The target is a DUF3558 domain-containing protein from Amycolatopsis.

Target sequence: MAGGMVVLAGCGTSPPPPPPEPSVSVPPIPAQLNGAKFKADPCTAITVEQLQSIGFADNGTQQRGRDGECFVAFGRLVEVTASWHPVLEDSNNISTLYRDHARGRHNPKNWEEVTINGYPGVITEIEENIPSKKDEGPLACRLALGVDDTTLVYVGANTRGRAEAGPWRNDPCGAAKKISEFVIDNLRG

Starting minibinder: MSKEDKLVKELKGLNNGLSSRNRFVLIVLQMIAMDLIIEEGMSGEETLKILKERLEESSKYRGYTPEIYEEMYQKAKRSVELLAQIYEVENQ

In silico complex, binder last:
């Protein structure tokens, strides 16, 4: 302590030290993508054409939600999102995400570290099916993708059991991972 | 617009104004309710009990205030009511 270490630390009236922060190993971001572009317009992260190219239906409608959200809706209840939120809902960068996880802010069954084209990501929300349909896979998946040191893009896929999700109807986490590749490509500039 | 189309439009409209994370949650509850009511013929009352349990688990990790929880619960309840009406239209 600075006060107890007057001989070692020298002089001055220092406030008490802040509480120690958790020690957390955070995966590196290999090259900074354009998180500012995404924050200025979240719909720069994904296109309807990209979703169609991997088997989503051709009736997707792209819309902007609340600040920080782009979503593409397909028929009844199929939706893909790319979002950030500046204030209260989600960790806003990868360092904070890992720190929040160490503090118990995530369901421990739903923390899966991934690497998408060299970029760090974490699946933080997997919505399991009802027990009678558990073998049909999860209903929805949300992946936090580290695109630069100050930006996470949350890629969500709600796909379960719907033809509009094509091959992803029983694999929302696979969809979220594949869509994250598009996000990386779209944010390179 | 058919009666069913109006009901589906209202169902989708329940997501308006929600944050991305809360939209993600409500769509999951709606998927569950659709499977239970439309495909399995479960009563709205029984379905809502299941959705409430799922919402309580979700709220635990998301730190919902009582106000946010109540909003999400009322939207889940309205979703069940709308899906029950859609079931009736499709089965008449």
């Amino acid at each position: 302590m600075a006060g107890g270490m007057v001989v070692l630390a020298g002089c001055g009236t220092s406030p008490p030290p802040p509480p120690p922060e958790p020690s957390v190993s955070v995966p590196p971001i290999p090259a900074q993508l354009n998180g500012a572009k995404f924050k200025a317009d979240p719909c720069t992260a994904i296109t309807v054409e990209q979703l169609q190219s991997i088997g989503f239906a051709d009736n997707g409608t792209q819309q902007r939600g609340r600040d920080g959200e782009c979503f593409v809706a397909f028929g009844r209840l199929v939706e893909v999102t790319a979002s950030w939120h500046p204030v209260l809902e989600d960790s806003n960068n990868i360092s904070t995400l890992y720190r929040d996880h160490a503090r118990g802010r995530h369901n421990p069954k739903n923390w899966e570290e991934v690497t998408i084209n060299g970029y760090p990501g974490v699946i933080t929300e997997i919505e399991e099916n009802i027990p009678s349909k558990k073998d049909e896979g999860p209903l929805a998946c949300r992946l936090a993708l580290g695109v630069d040191d100050t930006t996470l893009v949350y890629v969500g896929a709600n796909t379960r059991g719907r033809a509009e999700a094509g091959p992803w109807r029983n694999d929302p986490c696979g969809a979220a991972k594949k869509i994250s590749e598009f996000v990386i490509d779209n944010l390179r500039g | 617009m058919s009666k069913e189309d109006k009901l589906v439009k209202e169902l989708k409209g329940l997501n308006n104004g929600l944050s991305s994370r809360n939209r993600f949650v409500l769509i999951v509850l709606q998927m569950i309710a659709m499977d239970l009511i439309i495909e399995e013929g479960m009563s709205g009352e029984e379905t809502l009990k299941i959705l409430k349990e799922r919402l309580e688990e979700s709220s635990k990790y998301r730190g919902y205030t009582p106000e946010i929880y109540e909003e999400m619960y009322q939207k889940a309840k309205r979703s069940v009511e709308l899906l029950a009406q859609i079931y009736e239209v499709e089965n008449q």

Every structure and binding outcome here is computed, and nothing has been measured.

## Design 1: Arg54→Ile

Is Arg54→Ile predicted to make a stronger binder, a weaker binder or no change, relative to the incumbent (the best design so far, initially the starting minibinder)?

Prediction: A much weaker binder. Arg54, on binder helix 3, forms a salt bridge with target Glu127 and a hydrogen bond to the Glu128 backbone. Isoleucine can do neither, and no reliable bound arrangement emerges, suggesting that arginine anchors the complex.

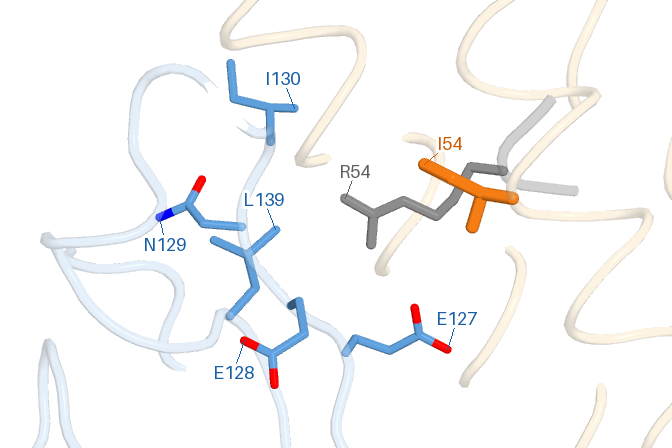
Arg54→Ile near target Glu127 and Glu128, with the old side chain gray, the new one orange and target residues blue. Here and below, any dashes link polar atoms that lie close in one sampled model; some don't hold up in repeat predictions, and the text doesn't count them.

## Design 2: Phe24→Tyr

Does the Phe24→Tyr variant retain less predicted affinity than the incumbent?

Prediction: Yes, far less. Phe24, on binder helix 2, nestles against target Glu125, Glu127, Ala140, Cys141, Arg142 and Asn158. With tyrosine, the binder shifts and the ring meets target Val87 and Leu88 instead. The original site probably has no room for a hydroxyl.

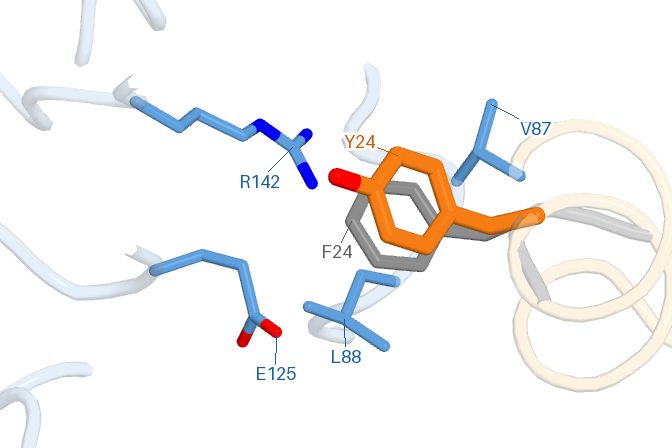
Phe24→Tyr with target Val87, Leu88, Glu125 and Arg142, the old binder overlaid on the new pose.

## Design 3: Arg23→Tyr

Could you say whether Arg23→Tyr tends to improve or spoil modelled binding?

Prediction: It spoils it badly. Arg23, on binder helix 2, pairs with target Glu69 and Glu79 and lies against Phe71. Tyrosine keeps just a hydrogen bond to Glu79, likely a poor substitute for positive charge at this acidic patch.

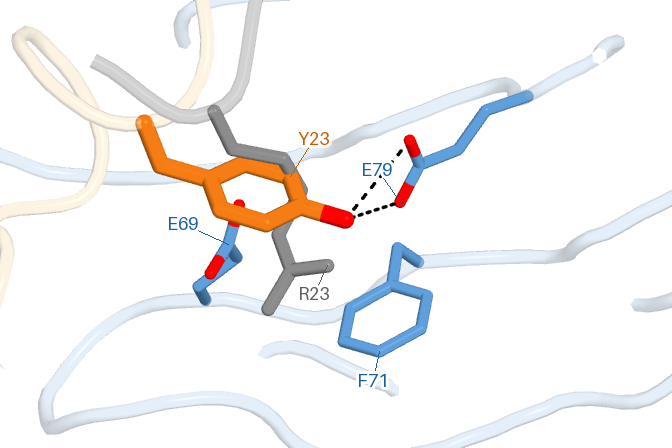
Arg23→Tyr beside target Glu69, Phe71 and Glu79.

## Design 4: Gln30→Ser

Does Gln30→Ser compromise predicted binding relative to the incumbent?

Prediction: Yes, it does. Gln30, on binder helix 2, rests against target Leu77. Serine makes no lasting contact, apparently being too short to reach the target.

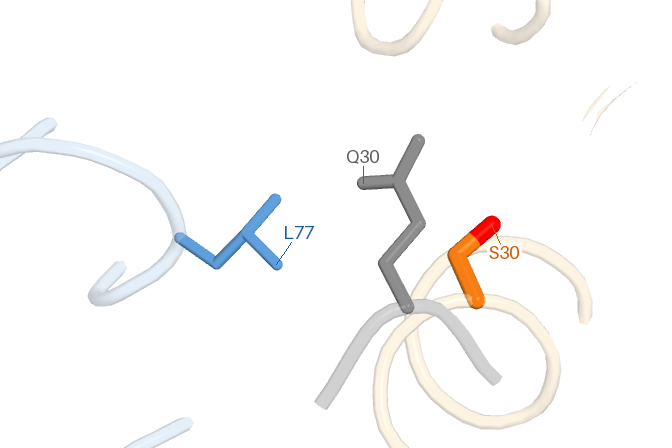
Gln30→Ser near target Leu77.

## Design 5: Leu36→His

Which bin does Leu36→His belong in: predicted stronger, weaker or unchanged?

Prediction: Weaker. Both side chains, on binder helix 2, touch target Ile130, so the contacts alone say little. Polar histidine may suit this hydrophobic neighbour less well than leucine.

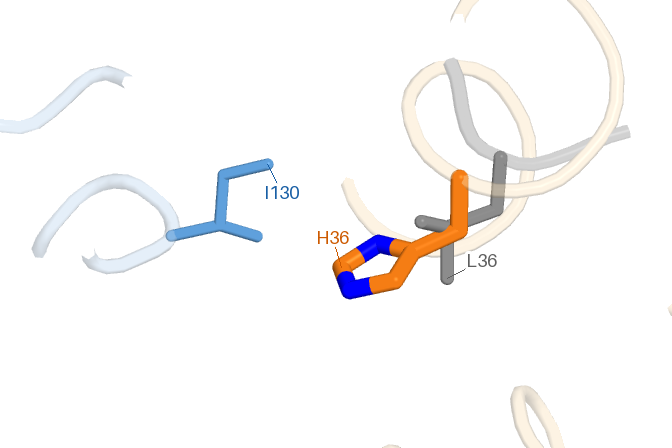
Leu36→His beside target Ile130.

## Design 6: Ser20→Asp

Is the Ser20→Asp variant expected to hold less affinity than the incumbent?

Prediction: Yes, much less. Ser20, on binder helix 2, touches target Glu69 and hydrogen-bonds to Ser83. Aspartate gives up that bond while gaining contact with target Pro86 and a salt bridge to Arg142. It also puts negative charge against Glu69, which may outweigh the new pairing.

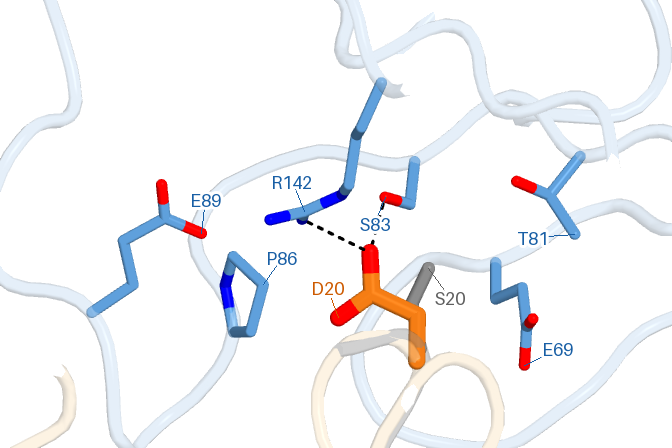
Ser20→Asp among target Glu69, Ser83, Pro86 and Arg142.

## Design 7: Met34→Gln

Would you expect Met34→Gln to improve or spoil binding?

Prediction: It improves it. Met34, on binder helix 2, leans on target Leu77. Glutamine keeps that contact and adds a hydrogen bond to target Arg76, so an amide seems to suit both the oily and the charged parts of this loop. Gln34 is carried forward in the new incumbent.

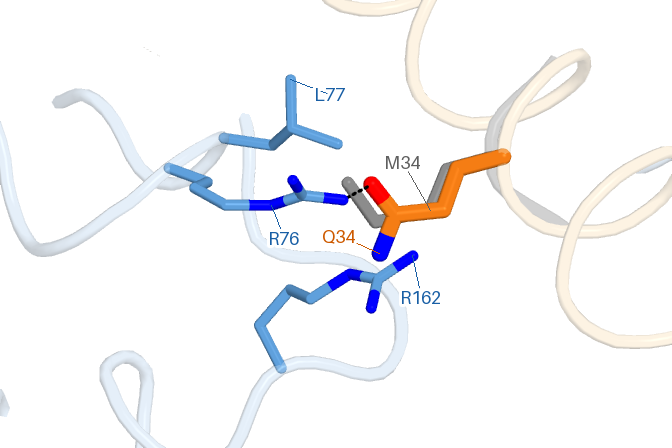
Met34→Gln beside target Arg76 and Leu77.

## Design 8: Gln34→Phe

Does Gln34→Phe compromise modelled binding?

Prediction: Yes. Phenylalanine touches target Leu77 and Arg162 but cannot make the hydrogen bond to Arg76. With methionine also trailing glutamine, that polar contact appears more valuable than hydrophobic bulk. Gln34 stays.

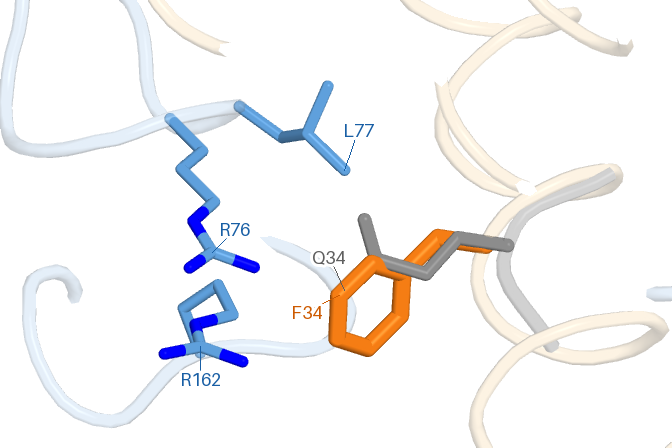
Gln34→Phe among target Arg76, Leu77 and Arg162.

## Design 9: Met31→Gln

How would you sort Met31→Gln: predicted stronger, weaker or unchanged?

Prediction: Stronger. Met31, on binder helix 2, lies against target Leu77, Leu139, Asn158 and Thr159. Glutamine touches Leu77 and Arg160 and hydrogen-bonds to the backbone of each. Satisfying these polar loop atoms probably repays the lost packing. Gln31 joins Gln34 in the incumbent.

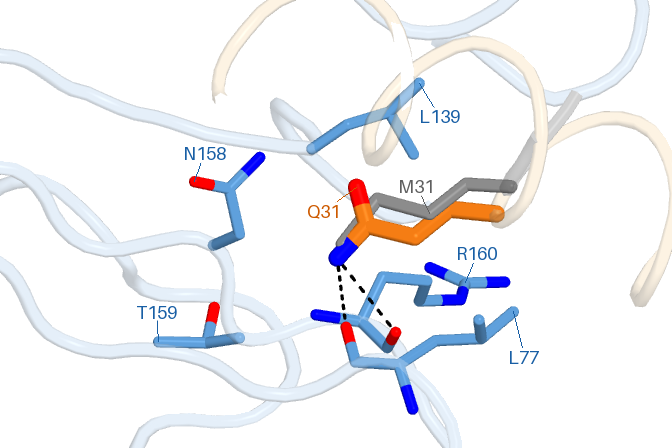
Met31→Gln among target Leu77, Leu139, Asn158, Thr159 and Arg160.

## Design 10: Asp35→Ala

Does the Asp35→Ala variant retain less computed affinity than the incumbent?

Prediction: No, about the same. Asp35, on binder helix 2, touches target Lys133 but sits near the like-charged Glu136. Alanine keeps the Lys133 contact, and binder Glu39 gains a salt bridge to that lysine, so the charge at 35 seems dispensable. The edit is not kept.

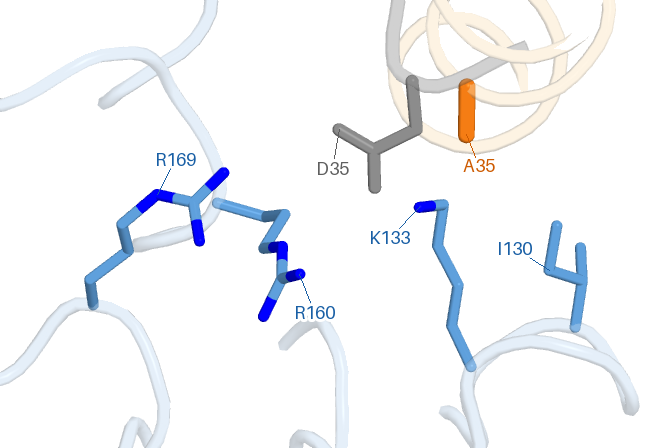
Asp35→Ala near target Ile130, Lys133 and Arg160.

## Design 11: Lys12→Phe

Can you tell whether Lys12→Phe tends to help or harm predicted binding?

Prediction: It seems to do neither. Lys12, on binder helix 1, only grazes target Gly75. Phenylalanine settles against target Arg76 and Leu77, but binder Glu4 and Val8 lose their hold on Arg76, so gains and losses may cancel. Lys12 stays.

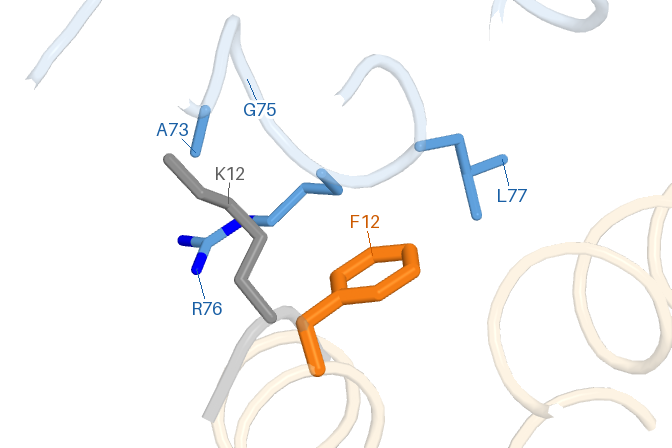
Lys12→Phe beside target Gly75, Arg76 and Leu77.

## Design 12: Gln31→Asn

Is Gln31→Asn predicted to compromise binding?

Prediction: No, it roughly matches the incumbent. Asparagine reproduces glutamine's packing and backbone hydrogen bonds with target Leu77 and Arg160. The amide evidently matters more than the exact length. Gln31 stays.

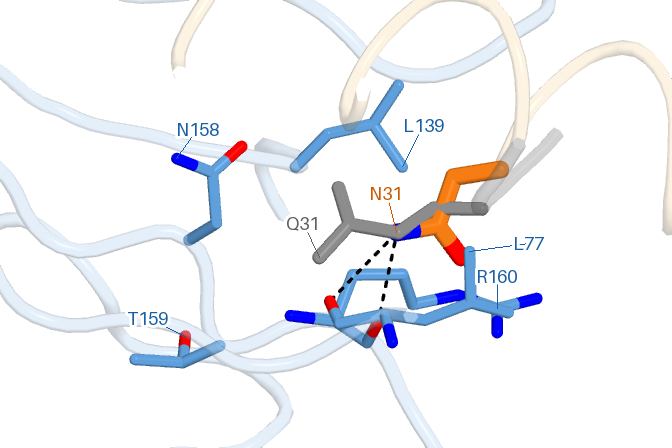
Gln31→Asn beside target Leu77 and Arg160.

## Design 13: Ser20→Gly

Where does Ser20→Gly fall: predicted stronger, weaker or unchanged?

Prediction: Essentially unchanged. Serine touches target Glu69, while glycine hydrogen-bonds to it through the binder backbone. The hydroxyl looks optional, which suggests that aspartate's earlier cost came from added charge or bulk. Ser20 stays.

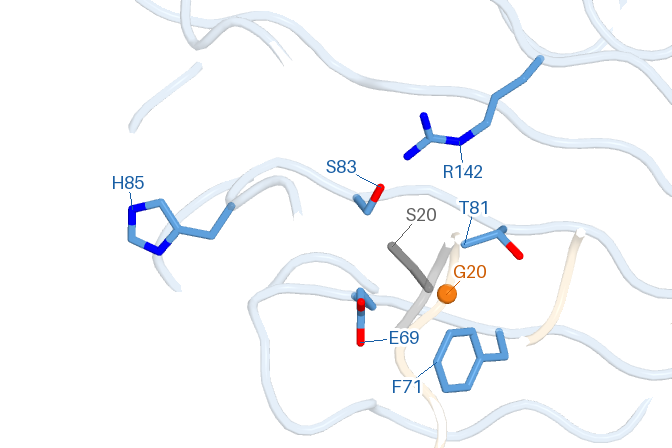
Ser20→Gly near target Glu69, Thr81 and Ser83.

## Design 14: Tyr87→His

Does the Tyr87→His variant keep less modelled affinity than the incumbent?

Prediction: No, it holds more. Neither side chain, on binder helix 4, makes sustained contact with the target. Elsewhere, binder Glu39 and Glu40 engage target Lys133 and Ser132, while binder Glu4 and Val8 release target Arg76. The effect is presumably indirect, and these contacts do not explain it. His87 is carried forward with both glutamines.

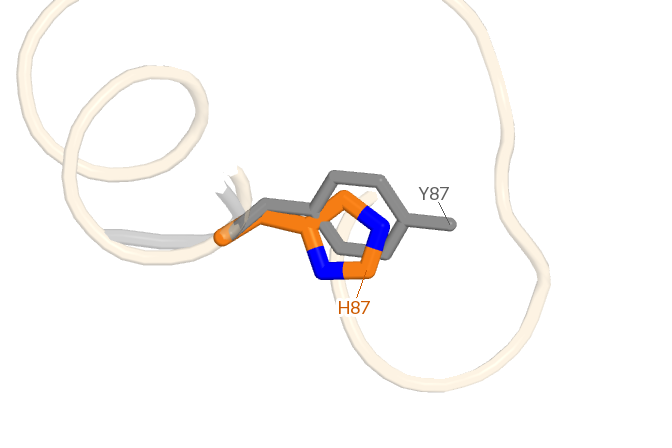
Tyr87→His, with the old binder overlaid on the new pose and no target residue near enough to draw.

## Design 15: Lys12→Leu

Would you say Lys12→Leu tends to improve or spoil computed binding?

Prediction: It tends to spoil it. In this incumbent, Lys12 lies against target Arg76. Leucine merely brushes target Gly75, Arg76 and Leu77, and binder Leu11 loses its Arg76 contact too. Since phenylalanine was tolerated earlier, the cause may be poor fit more than lost charge.

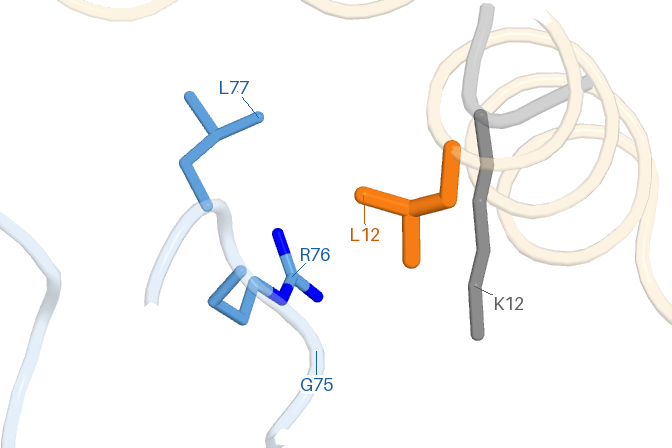
Lys12→Leu near target Gly75, Arg76 and Leu77.

## Design 16: Arg54→Leu

Does Arg54→Leu compromise expected binding relative to the incumbent?

Prediction: Yes, severely. Leucine touches target Ile130, but the Glu127 salt bridge and Glu128 backbone hydrogen bond vanish, and the binder moves. As with isoleucine, a hydrophobic side chain seems unable to replace arginine's polar grip.

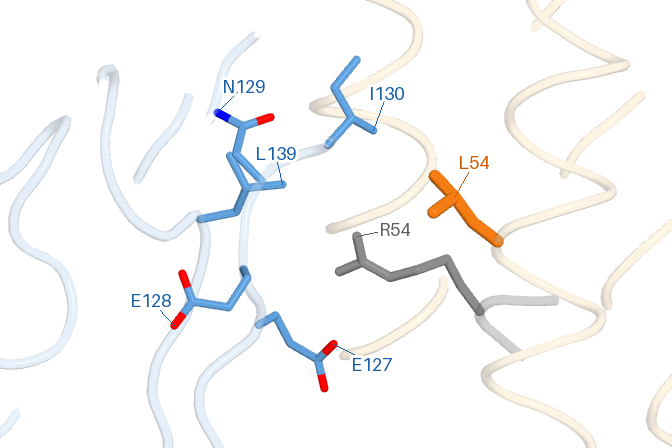
Arg54→Leu near target Glu127, Glu128 and Ile130.

## Design 17: Arg23→Ala

Which bin fits Arg23→Ala: predicted stronger, weaker or unchanged?

Prediction: Much weaker. Arginine here lies on target Phe71 and forms a salt bridge with Glu79, whereas alanine has no persistent contact. Since the large tyrosine also fared badly, the site probably needs charge as well as reach.

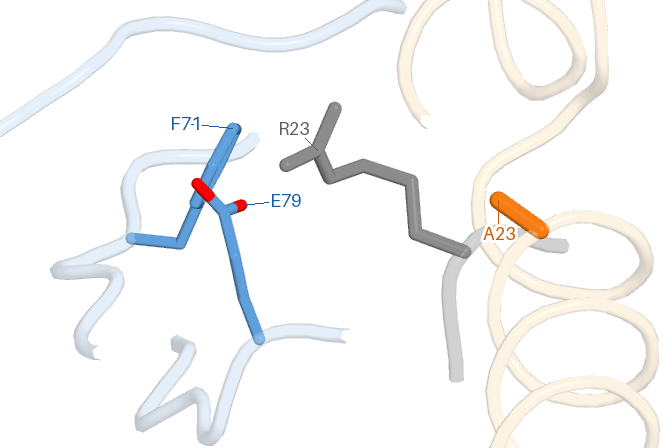
Arg23→Ala near target Phe71 and Glu79.

## Design 18: Gln31→Met

Does the Gln31→Met variant retain less predicted affinity than the incumbent?

Prediction: Yes, it retains less. Gln31 now touches target Leu77 and Arg160 and hydrogen-bonds to the Gly161 backbone. Methionine spreads further, onto target Leu139, Asn158 and Thr159, but loses that bond. This reversal supports the inference that backbone hydrogen bonding beats broader packing here.

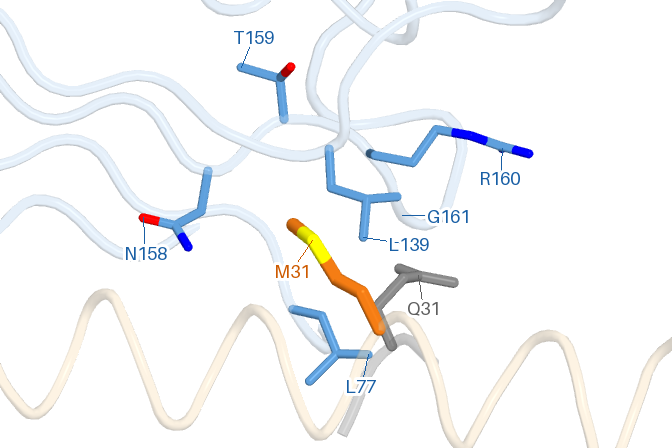
Gln31→Met among target Leu77, Leu139, Asn158, Thr159, Arg160 and Gly161.

## What this target wants

The best design overall is Design 14, carrying Met31→Gln, Met34→Gln and Tyr87→His. It is predicted to bind far better than the start, with a confidently modelled interface.

Final sequence: MSKEDKLVKELKGLNNGLSSRNRFVLIVLQQIAQDLIIEEGMSGEETLKILKERLEESSKYRGYTPEIYEEMYQKAKRSVELLAQIHEVENQ

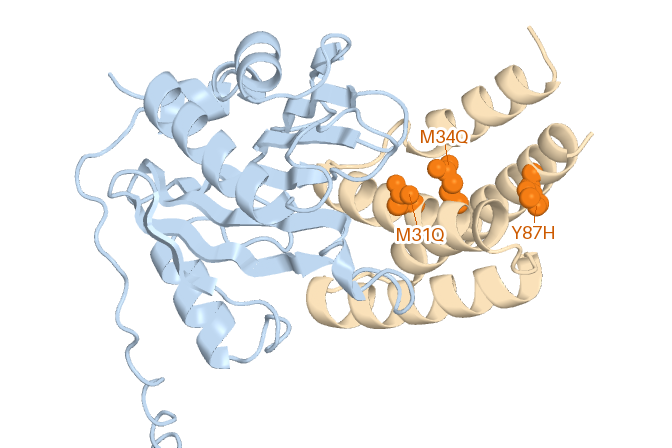
The final complex, with the target pale blue, the binder pale orange and side chains that differ from the start shown as orange spheres.

The predictions favor an interface carried by binder helix 2 and supported by helix 3. They favor Phe24 in its snug site by target Ala140 and Arg142, Arg23 against target Phe71 and Glu79, and Arg54 against target Glu127 and the Glu128 backbone. Binder Arg21 and Arg62 also pair with target acids, though neither was varied.

Along the target's loops, the predictions favor amides: glutamine or asparagine at binder position 31 for backbone hydrogen bonds, and glutamine at 30 and 34, both of which finally bond to target Arg76. Binder position 20 suits a small, neutral residue, 36 prefers leucine to histidine, and 35 tolerates alanine. His87 is favored for reasons that remain unclear.

The binder changes to avoid, on these predictions, are uncharged replacements for Arg23 or Arg54, tyrosine at 24, aspartate at 20, serine at 30, leucine at 12, and hydrophobic residues in place of the amides at 31 and 34.